Client: Which surface of the target does this minibinder cover? The target is a copper transporter from Alcaligenaceae, possibly just one domain of it.

Target sequence: MNKLIVAAMLSLGGAAFSCFAHGTHQHTQAPADAEVSSTLKVSGCWIRSLPAPAPSAGYFIIENSGKTDAKLQSAASATYGMVMLHQTTHKDGMSRMSETHDVAIPAQGRLEFKPGGYHAMLEQPHAAPAIGSQVAIDFFFDTGEKAMAQCEVKPANTQAH

Starting binder, 63 residues: QPPPGELTRKTLREYIEAFKTEEFRSPSVVRRFIAYLREQIKRANASTRRMILALIRAMERAQ

Here is the predicted structure of the unmutated complex.
Amino acid sequence: MNKLIVAAMLSLGGAAFSCFAHGTHQHTQAPADAEVSSTLKVSGCWIRSLPAPAPSAGYFIIENSGKTDAKLQSAASATYGMVMLHQTTHKDGMSRMSETHDVAIPAQGRLEFKPGGYHAMLEQPHAAPAIGSQVAIDFFFDTGEKAMAQCEVKPANTQAH
Amino acid sequence: QPPPGELTRKTLREYIEAFKTEEFRSPSVVRRFIAYLREQIKRANASTRRMILALIRAMERAQ
């Protein structure tokens, strides 16, 4: 019997940790660890929706009224099986899209996720959300806090102005 | 729950509009989506097939 069997006995006592063995997000998604922020707020959230398998895109404004810098690390939604943060950049007349992490929102500042810049890629919808409906998205920060938004679902031809 | 055998012209027009934005041009997304479109050609009528091929060519040129 090796030392790992003793650790397995301790994890049996924490049946909630079985979700930890299944997912990589147990420590980042534990309910007790993700407090709703009073200073990090998300507004103007909308989704340019497309039928699967094409990805949908999310756009929003993050405001930080706090005294410390924050970084957006991830986002999640019950409607989409995968949410990724992306940045579009332009180099030599070519557009490049890359996944981004730790998107900075300065103290007393804001960051806009808008078409042609930062955005959320929303994939694997459980069911296609209706145009005009609201989809909840949770945003998780390096501070251990979260912000929540209701995001209006809009048609694929929607233009940001 | 209609069968997924044919990509509709309405849906295809939505994809064409979305491709005009840069957000849907990630190389991994584009490769996955082109593969999907090539499978849909096998089920498409002649006019829908021409639209799908035009979209594939536009996506390939943008890479």
């Amino acid at each position: 019997m090796n030392k790992l069997i003793v650790a397995a006995m301790l994890s049996l006592g924490g049946a909630a940790f079985s979700c930890f063995a299944h997912g990589t997000h147990q420590h980042t998604q534990a309910p007790a660890d993700a407090e709703v922020s009073s200073t990090l707020k998300v507004s103007g959230c909308w989704i340019r929706s497309l039928p699967a398998p094409a990805p949908s895109a999310g756009y929003f404004i993050i405001e930080n009224s706090g005294k410390t810098d924050a970084k957006l690390q991830s986002a999640a939604s019950a409607t989409y099986g995968m949410v990724m943060l992306h940045q579009t950049t332009h180099k030599d007349g070519m557009s490049r899209m890359s996944e981004t992490h730790d998107v900075a929102i300065p103290a007393q500042g804001r960051l806009e996720f808008k078409p042609g810049g930062y955005h959320a890629m929303l994939e694997q919808p459980h069911a296609a959300p209706a145009i005009g409906s609201q989809v909840a998205i949770d945003f998780f920060f390096d501070t251990g806090e979260k912000a929540m938004a209701q995001c209006e679902v809009k048609p694929a031809n929607t233009q940001a102005h | 729950q209609p069968p997924p055998g044919e990509l509709t012209r309405k849906t295809l027009r939505e994809y064409i509009e979305a491709f005009k934005t840069e957000e849907f041009r990630s190389p991994s997304v584009v490769r996955r989506f082109i593969a999907y479109l090539r499978e849909q050609i096998k089920r498409a009528n002649a006019s829908t097939r021409r639209m799908i091929l035009a979209l594939i060519r536009a996506m390939e040129r943008a890479q």

Consultant: It covers a proline-rich, mostly nonpolar target loop, L50 to P55, and nearby strands carrying R48, Y59, M97 and H119. Two binder helices flank that loop, and the binder's connecting loop reaches toward the strands. All structures and outcomes here are computed, not measured. Each step is compared with the incumbent, the best design so far, and mutations always refer to the binder.

Client: F33, in helix 2, rests on the target's P53 and A54. What does F33I do?

Consultant: Predicted binding is far stronger, and this becomes the incumbent. I33 keeps only A54, while the binder's P4 reaches target P53 and its E17 reaches target A156. Binder E23 loses its salt bridge to target R48 and its packing on P115. An aliphatic side chain may fit against the target loop better than a bulky ring.

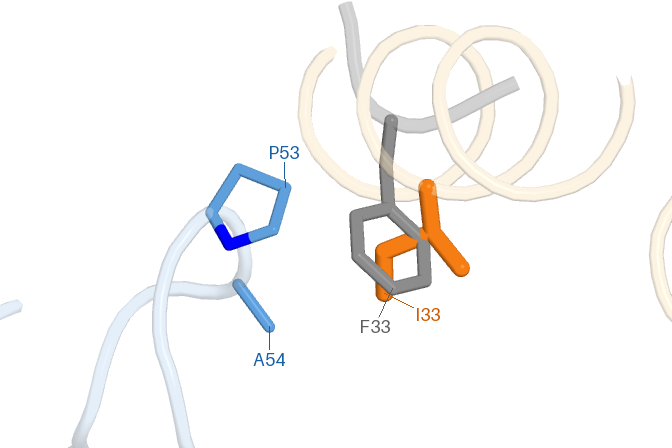
F33I beside target P53 and A54, with the old side chain gray, the new one orange and target residues blue. The close-ups each come from a single predicted structure, whose polar contacts are dashed; some don't hold up in repeat predictions, and the text doesn't count them.

Client: A18, in helix 1, lies against target L50. How about A18D?

Consultant: It scores far below the incumbent. D18 still touches L50 and even forms a salt bridge with target R48. Burying a carboxylate beside a leucine probably costs more than that pairing returns.

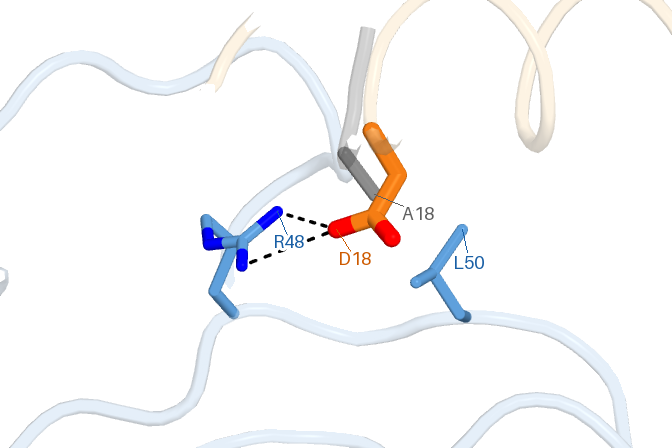
A18D with target R48 and L50.

Client: Next is E22L+F24S+I33V. In the connecting loop, E22 hydrogen-bonds to target H90 and S95, and F24 nestles among target R48, L50, P55 and A57. I33 touches target A54.

Consultant: Computed binding goes down sharply. L22 trades the hydrogen bonds for packing against target T88 and S95, S24 only grazes L50, and V33 keeps A54. Losing the ring's broad contact is a plausible cause, though the mutations are not separated.

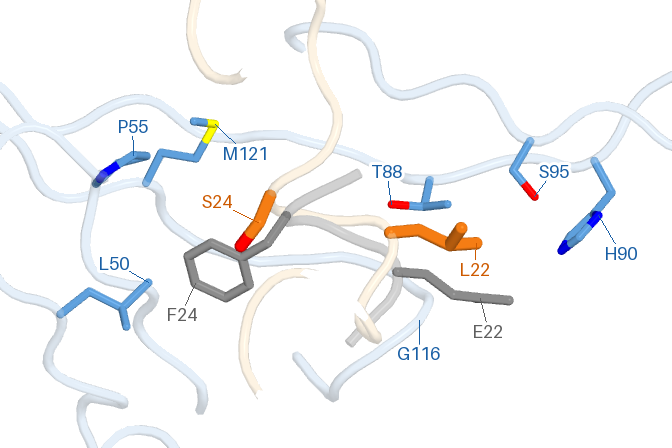
E22L+F24S among target L50, P55, T88, H90 and S95.

Client: And P2F+E14G+A18S+Y36I? On the target, P2 brushes P125 and H126, E14 meets P51 and A156, A18 meets L50, and Y36 covers P53.

Consultant: Predicted binding is much weaker. The binder has no reliable placement, so new contacts cannot be read. Glycine may loosen helix 1, and isoleucine lacks a flat face to set against proline, but both explanations are guesses.

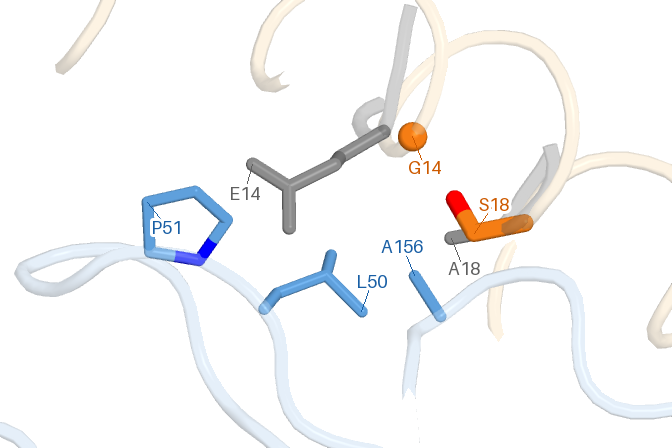
E14G+A18S near target L50, P51 and A156.

Client: What of P2K+E22S+Y36K? Again, P2 skims target P125 and H126, E22 bonds to H90 and S95, and Y36 lies on P53.

Consultant: This scores far below the incumbent, with a binding position too uncertain to describe. It shares changes at P2 and Y36 with the previous step. I suspect Y36 because its contact is more substantial, but neither step isolates it.

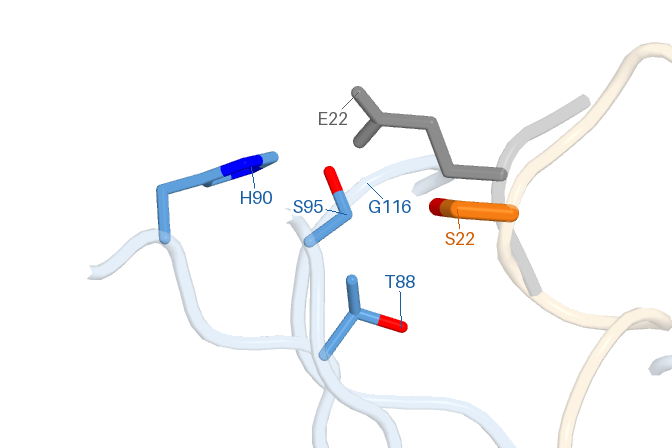
E22S near target T88, H90, S95 and G116.

Client: Now E17D+E22D+S26D+I33M. The old target partners are A156 and N157 for E17, H90 and S95 for E22, M97 for S26, and A54 for I33.

Consultant: Computed binding goes up, and all four mutations carry forward. D17 and M33 keep the same partners, while D22 only brushes target T88, H90 and G116. D26 stays on M97 and adds a hydrogen bond to its backbone. That bond may help, but the gain belongs to the set.

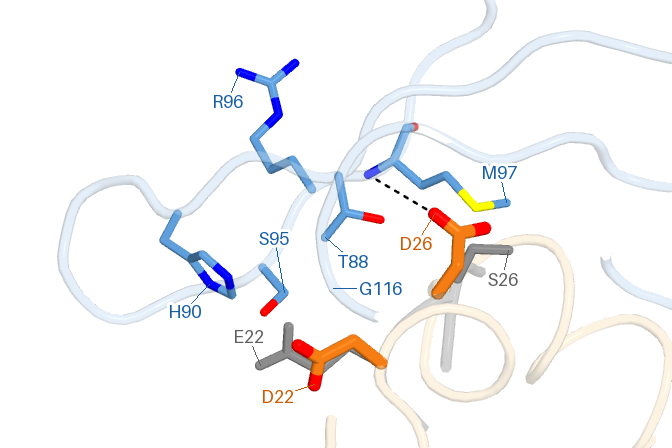
E22D+S26D with target T88, H90, S95, M97 and G116.

Client: P3 has no lasting contact with the target. Does P3L matter?

Consultant: It scores about level with the incumbent, which stays. Leucine finds no partner either, so this position seems to lie outside the interface.

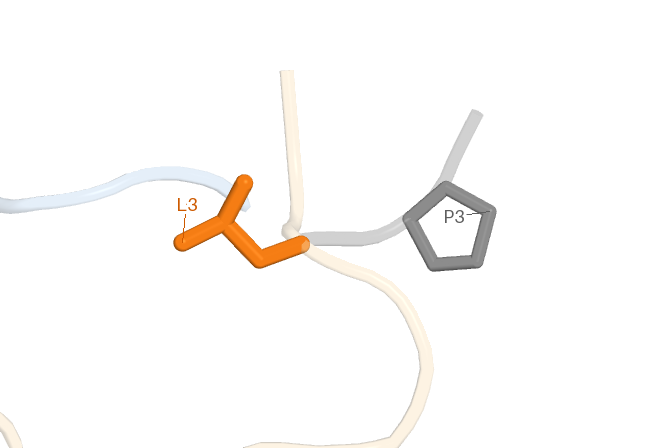
P3L, with the old binder overlaid on the new pose and no target residue close enough to draw.

Client: Consider E14F+Y15W+F24I+D26E. E14 touches target P51 and A156. Y15 hydrogen-bonds to the target backbone at P51 and A52 and leans on P51 and A54. F24 contacts target R48, L50, P55 and A57, and D26 bonds to M97.

Consultant: Predicted binding is far weaker, and the binder shifts. F14 keeps its partners. W15 gains target P53 but loses the A52 bond, I24 retains only L50, and E26 merely grazes target H86 and M97. The backbone bonds may depend on exact side-chain reach, though no one mutation can be blamed.

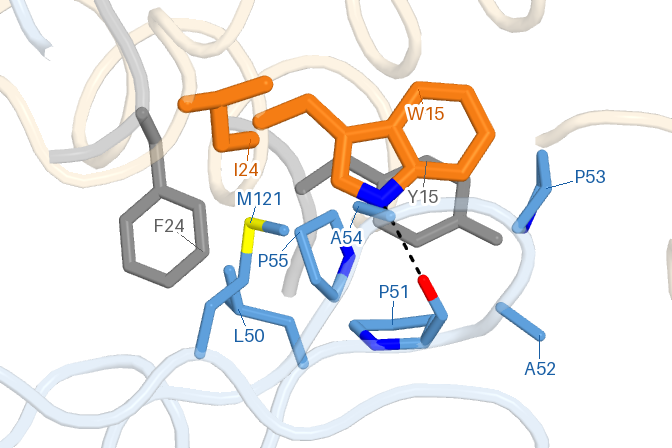
Y15W+F24I against target L50 to P55 and M121.

Client: What about Y15F+A18R+F24A+D26N? Y15, F24 and D26 start with those same contacts, and A18 sits on target L50.

Consultant: The variant scores far below the incumbent, and no dependable arrangement emerges. Chemically, F15 lacks the hydrogen-bonding hydroxyl, A24 lacks the ring, and R18 puts bulk and charge near L50. Any of these could contribute.

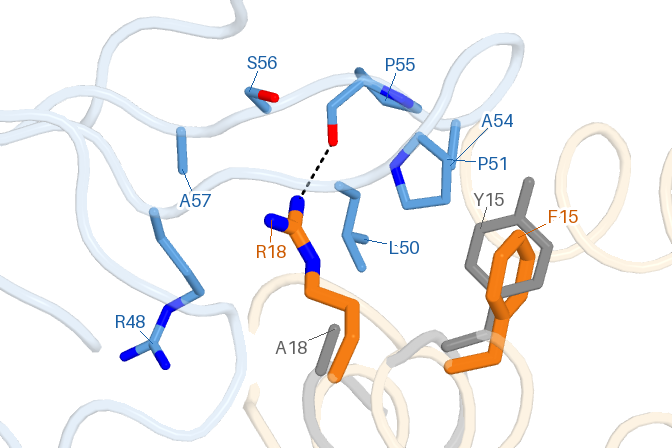
Y15F+A18R near target R48, L50, P51, A54 and P55.

Client: Q1 touches target Q124. What happens with Q1P?

Consultant: Computed binding is essentially unchanged, so Q1 stays. Proline makes no persistent contact, which suggests that touching Q124 is worth little.

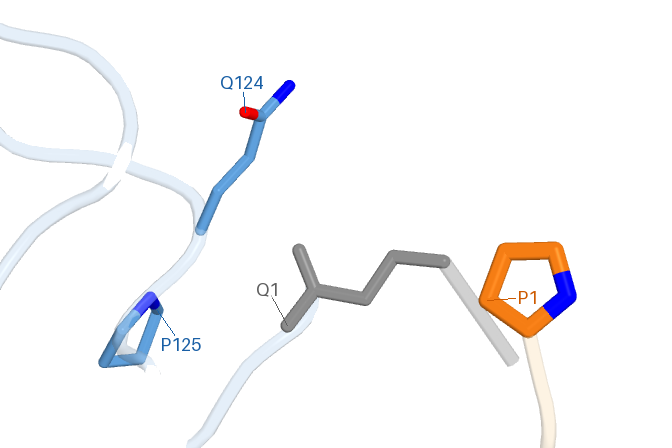
Q1P beside target Q124 and P125.

Client: Then P3L+T21S+E23S. P3 is free of the target, and T21 grazes its R48. E23 hydrogen-bonds to target Y59 and the G116 backbone, and lies against Y59, P115 and H119.

Consultant: Predicted binding is weaker. The binder moves, S21 and S23 both hydrogen-bond to R48, and L3 remains free. Binder F24 gains target A54 but leaves R48 and A57. The new bonds apparently do not make up for vacating the patch around Y59.

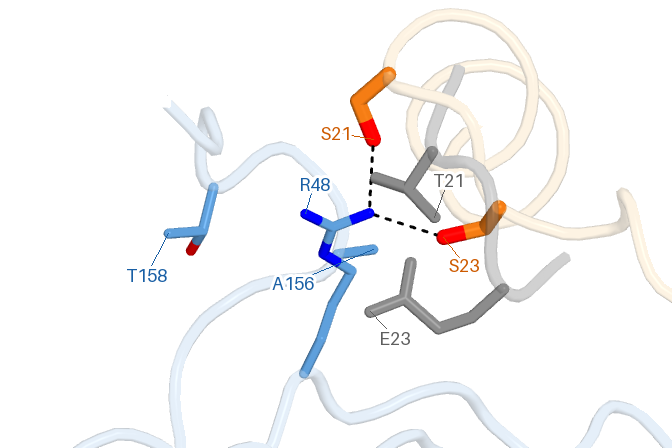
T21S+E23S near target R48, A156 and T158, with the old binder overlaid on the new pose.

Client: How does Q1P+T11V+D17E+E23S fare? On the target, Q1 meets Q124, T11 meets P51, D17 meets A156 and N157, and E23 occupies the Y59 patch.

Consultant: Computed binding drops steeply, again with a shifted pose. P1 loses contact, V11 keeps P51, E17 keeps only N157, and S23 bonds to target R48. The empty Y59 patch may again matter, but the contacts do not explain why this drop is larger.

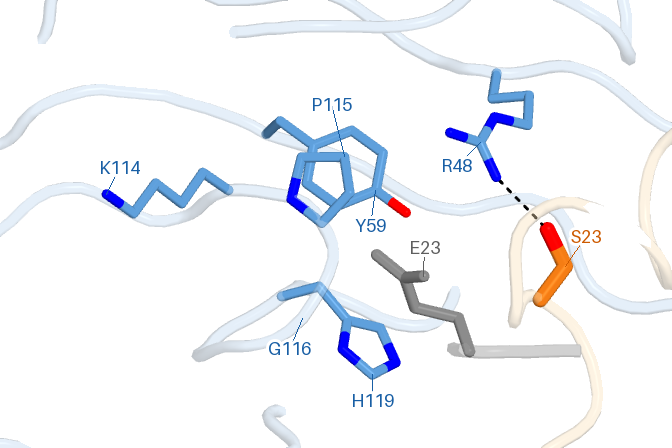
E23S with target R48, Y59, P115, G116 and H119.

Client: Back at the binder's N-terminus, where Q1 rests on target Q124, what does Q1E do?

Consultant: It scores about the same, and the incumbent stands. Like proline, glutamate settles on no target residue, again suggesting that this contact is dispensable.

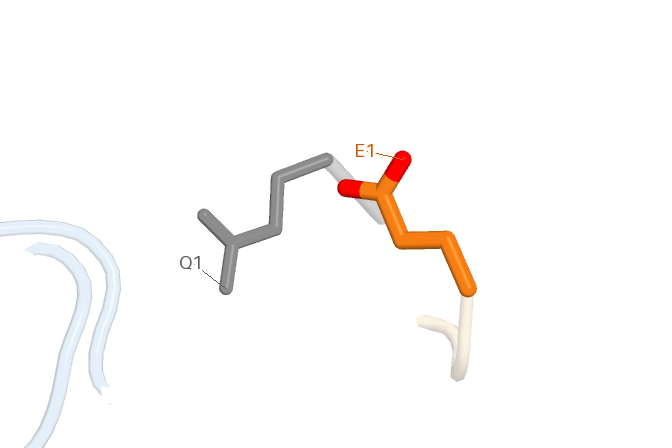
Q1E, with the old binder overlaid on the new pose and no target residue near enough to show.

Client: And P4E+D17E+E23S? P4 lightly touches target P53, D17 lies against target A156 and N157, and E23 fills the Y59 patch.

Consultant: It scores below the incumbent. E4 has no stable partner, E17 keeps A156 and N157, and S23 only skims target R48, A57, Y59 and M97. Binder D26 gains a hydrogen bond to target H86, but nothing replaces the bonds to Y59 and G116, which is the likely cost.

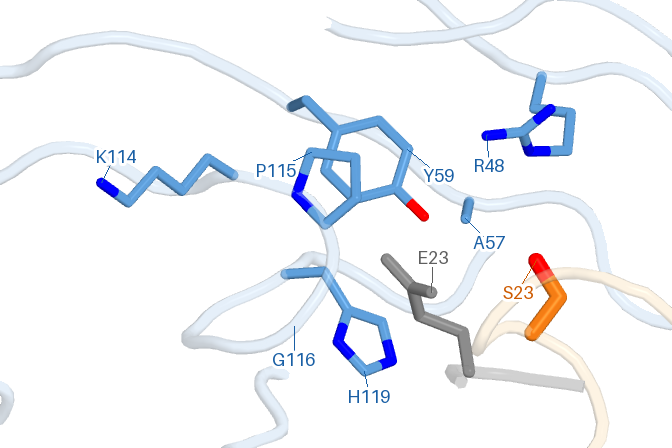
E23S among target R48, A57, Y59, G116 and H119.

Client: Next comes R9E+A18G+E23S. R9 has no regular target contact, A18 rests on target L50, and E23 holds the Y59 patch.

Consultant: Predicted binding is stronger, and all three mutations enter the incumbent. The binder shifts. E9 remains free, G18 grazes target L50 and A156, and S23 lies against target P55 and bonds to its backbone. Binder D22 now hydrogen-bonds to target Y59, T88 and the G116 backbone, although F24 gives up R48, P55 and A57.

So a neighboring carboxylate takes over the patch, which may explain why E23S is tolerated here. Removing the methyl at position 18 could permit the shift, but its effect cannot be separated from that of R9E.

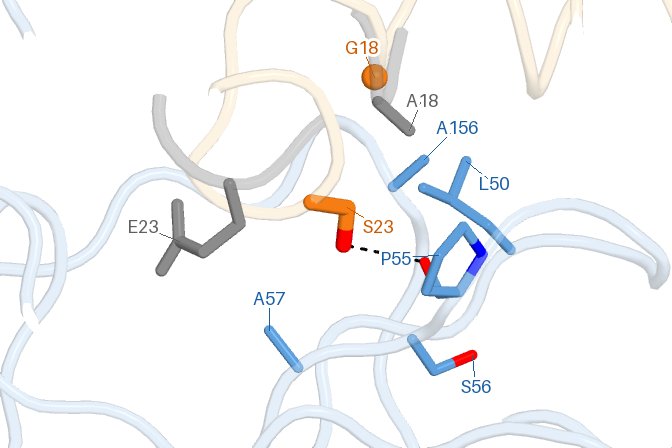
A18G+E23S near target L50, P55, S56, A57 and A156, with the old binder overlaid on the new pose.

Client: G5, in the N-terminal loop, has no consistent target partner. What about G5V?

Consultant: Computed binding hardly moves, so glycine stays. Valine does not engage the target either, and presumably sits too far away to matter.

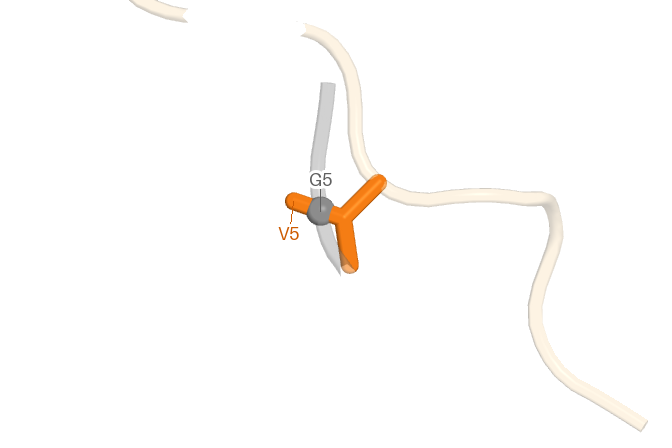
G5V, with no target residue close enough to draw.

Client: How about G18Q+D22N+M33Y? G18 brushes target L50 and A156. D22 bonds to target Y59, T88 and G116 and leans on H119, while M33 covers target P53 and A54.

Consultant: Predicted binding is far weaker, and the placement is too uncertain to give new contacts. Glutamine may crowd L50, asparagine removes the charge from the Y59 patch, and tyrosine returns a ring to position 33. Each fits earlier hints, but their shares are unknown.

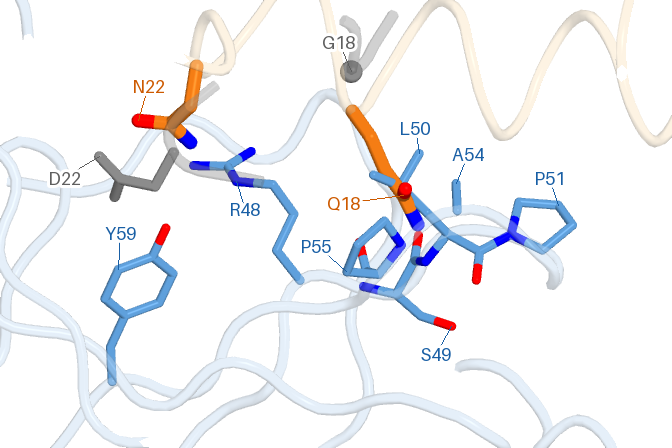
G18Q+D22N near target R48, L50, P55 and Y59, with the variant overlaid on the earlier design's pose.

Client: And P3L+G5V+T21S? P3 and G5 lack lasting contacts, and T21 lies against target R48.

Consultant: It scores on a par with the incumbent and is not carried forward. L3 and V5 stay free, and S21 still meets R48, so threonine's methyl seems to add little.

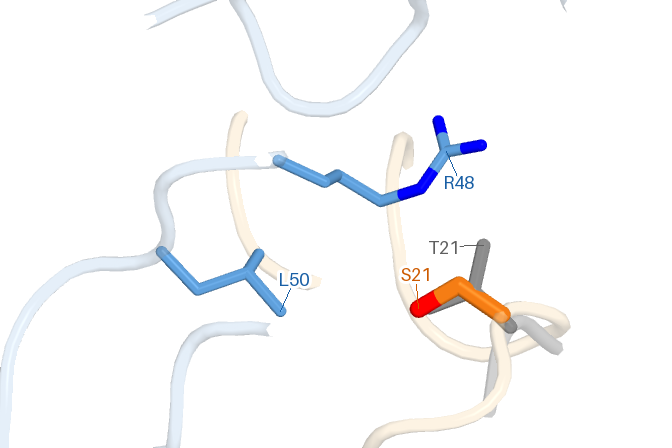
T21S beside target R48 and L50.

Client: Which design comes out best overall?

Consultant: The one carrying R9E+E17D+A18G+E22D+E23S+S26D+F33M. It scores far above the start, and its interface is predicted with confidence.

Final binder: QPPPGELTEKTLREYIDGFKTDSFRDPSVVRRMIAYLREQIKRANASTRRMILALIRAMERAQ

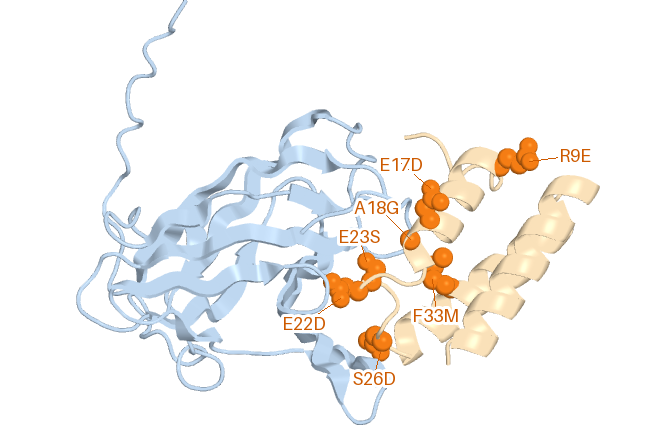
The whole final complex, with the target pale blue, the binder pale orange and side chains that differ from the start as orange spheres.

Client: What does this target want from a binder, then?

Consultant: The predictions favor close, largely nonpolar packing around the target's L50 to P55 loop. From helix 1, T11 and E14 rest on target P51, and Y15 offers both a ring and hydrogen bonds to the target backbone. F24 covers target L50 and A54. From helix 2, V29, M33 and Y36 cover target P53 to P55, while R32 pairs with target E123. Every step that replaces Y15, F24 or Y36 scores far lower, though always alongside other mutations. Position 33 appears to prefer a hydrophobic side chain without a ring, such as isoleucine or methionine.

On the strands, the predictions favor a carboxylate that reaches target Y59 and the G116 backbone, from binder position 22 or 23. In the best design D22 does this, with a small S23 against target P55 and D26 on target M97. Position 18 does best when tiny, as alanine or glycine.

They argue against bulk or charge at 18, an aromatic ring at 33, and removing the acid from the Y59 patch without a replacement. Mutations tried at binder positions 1, 3 and 5 make little difference to computed binding on their own.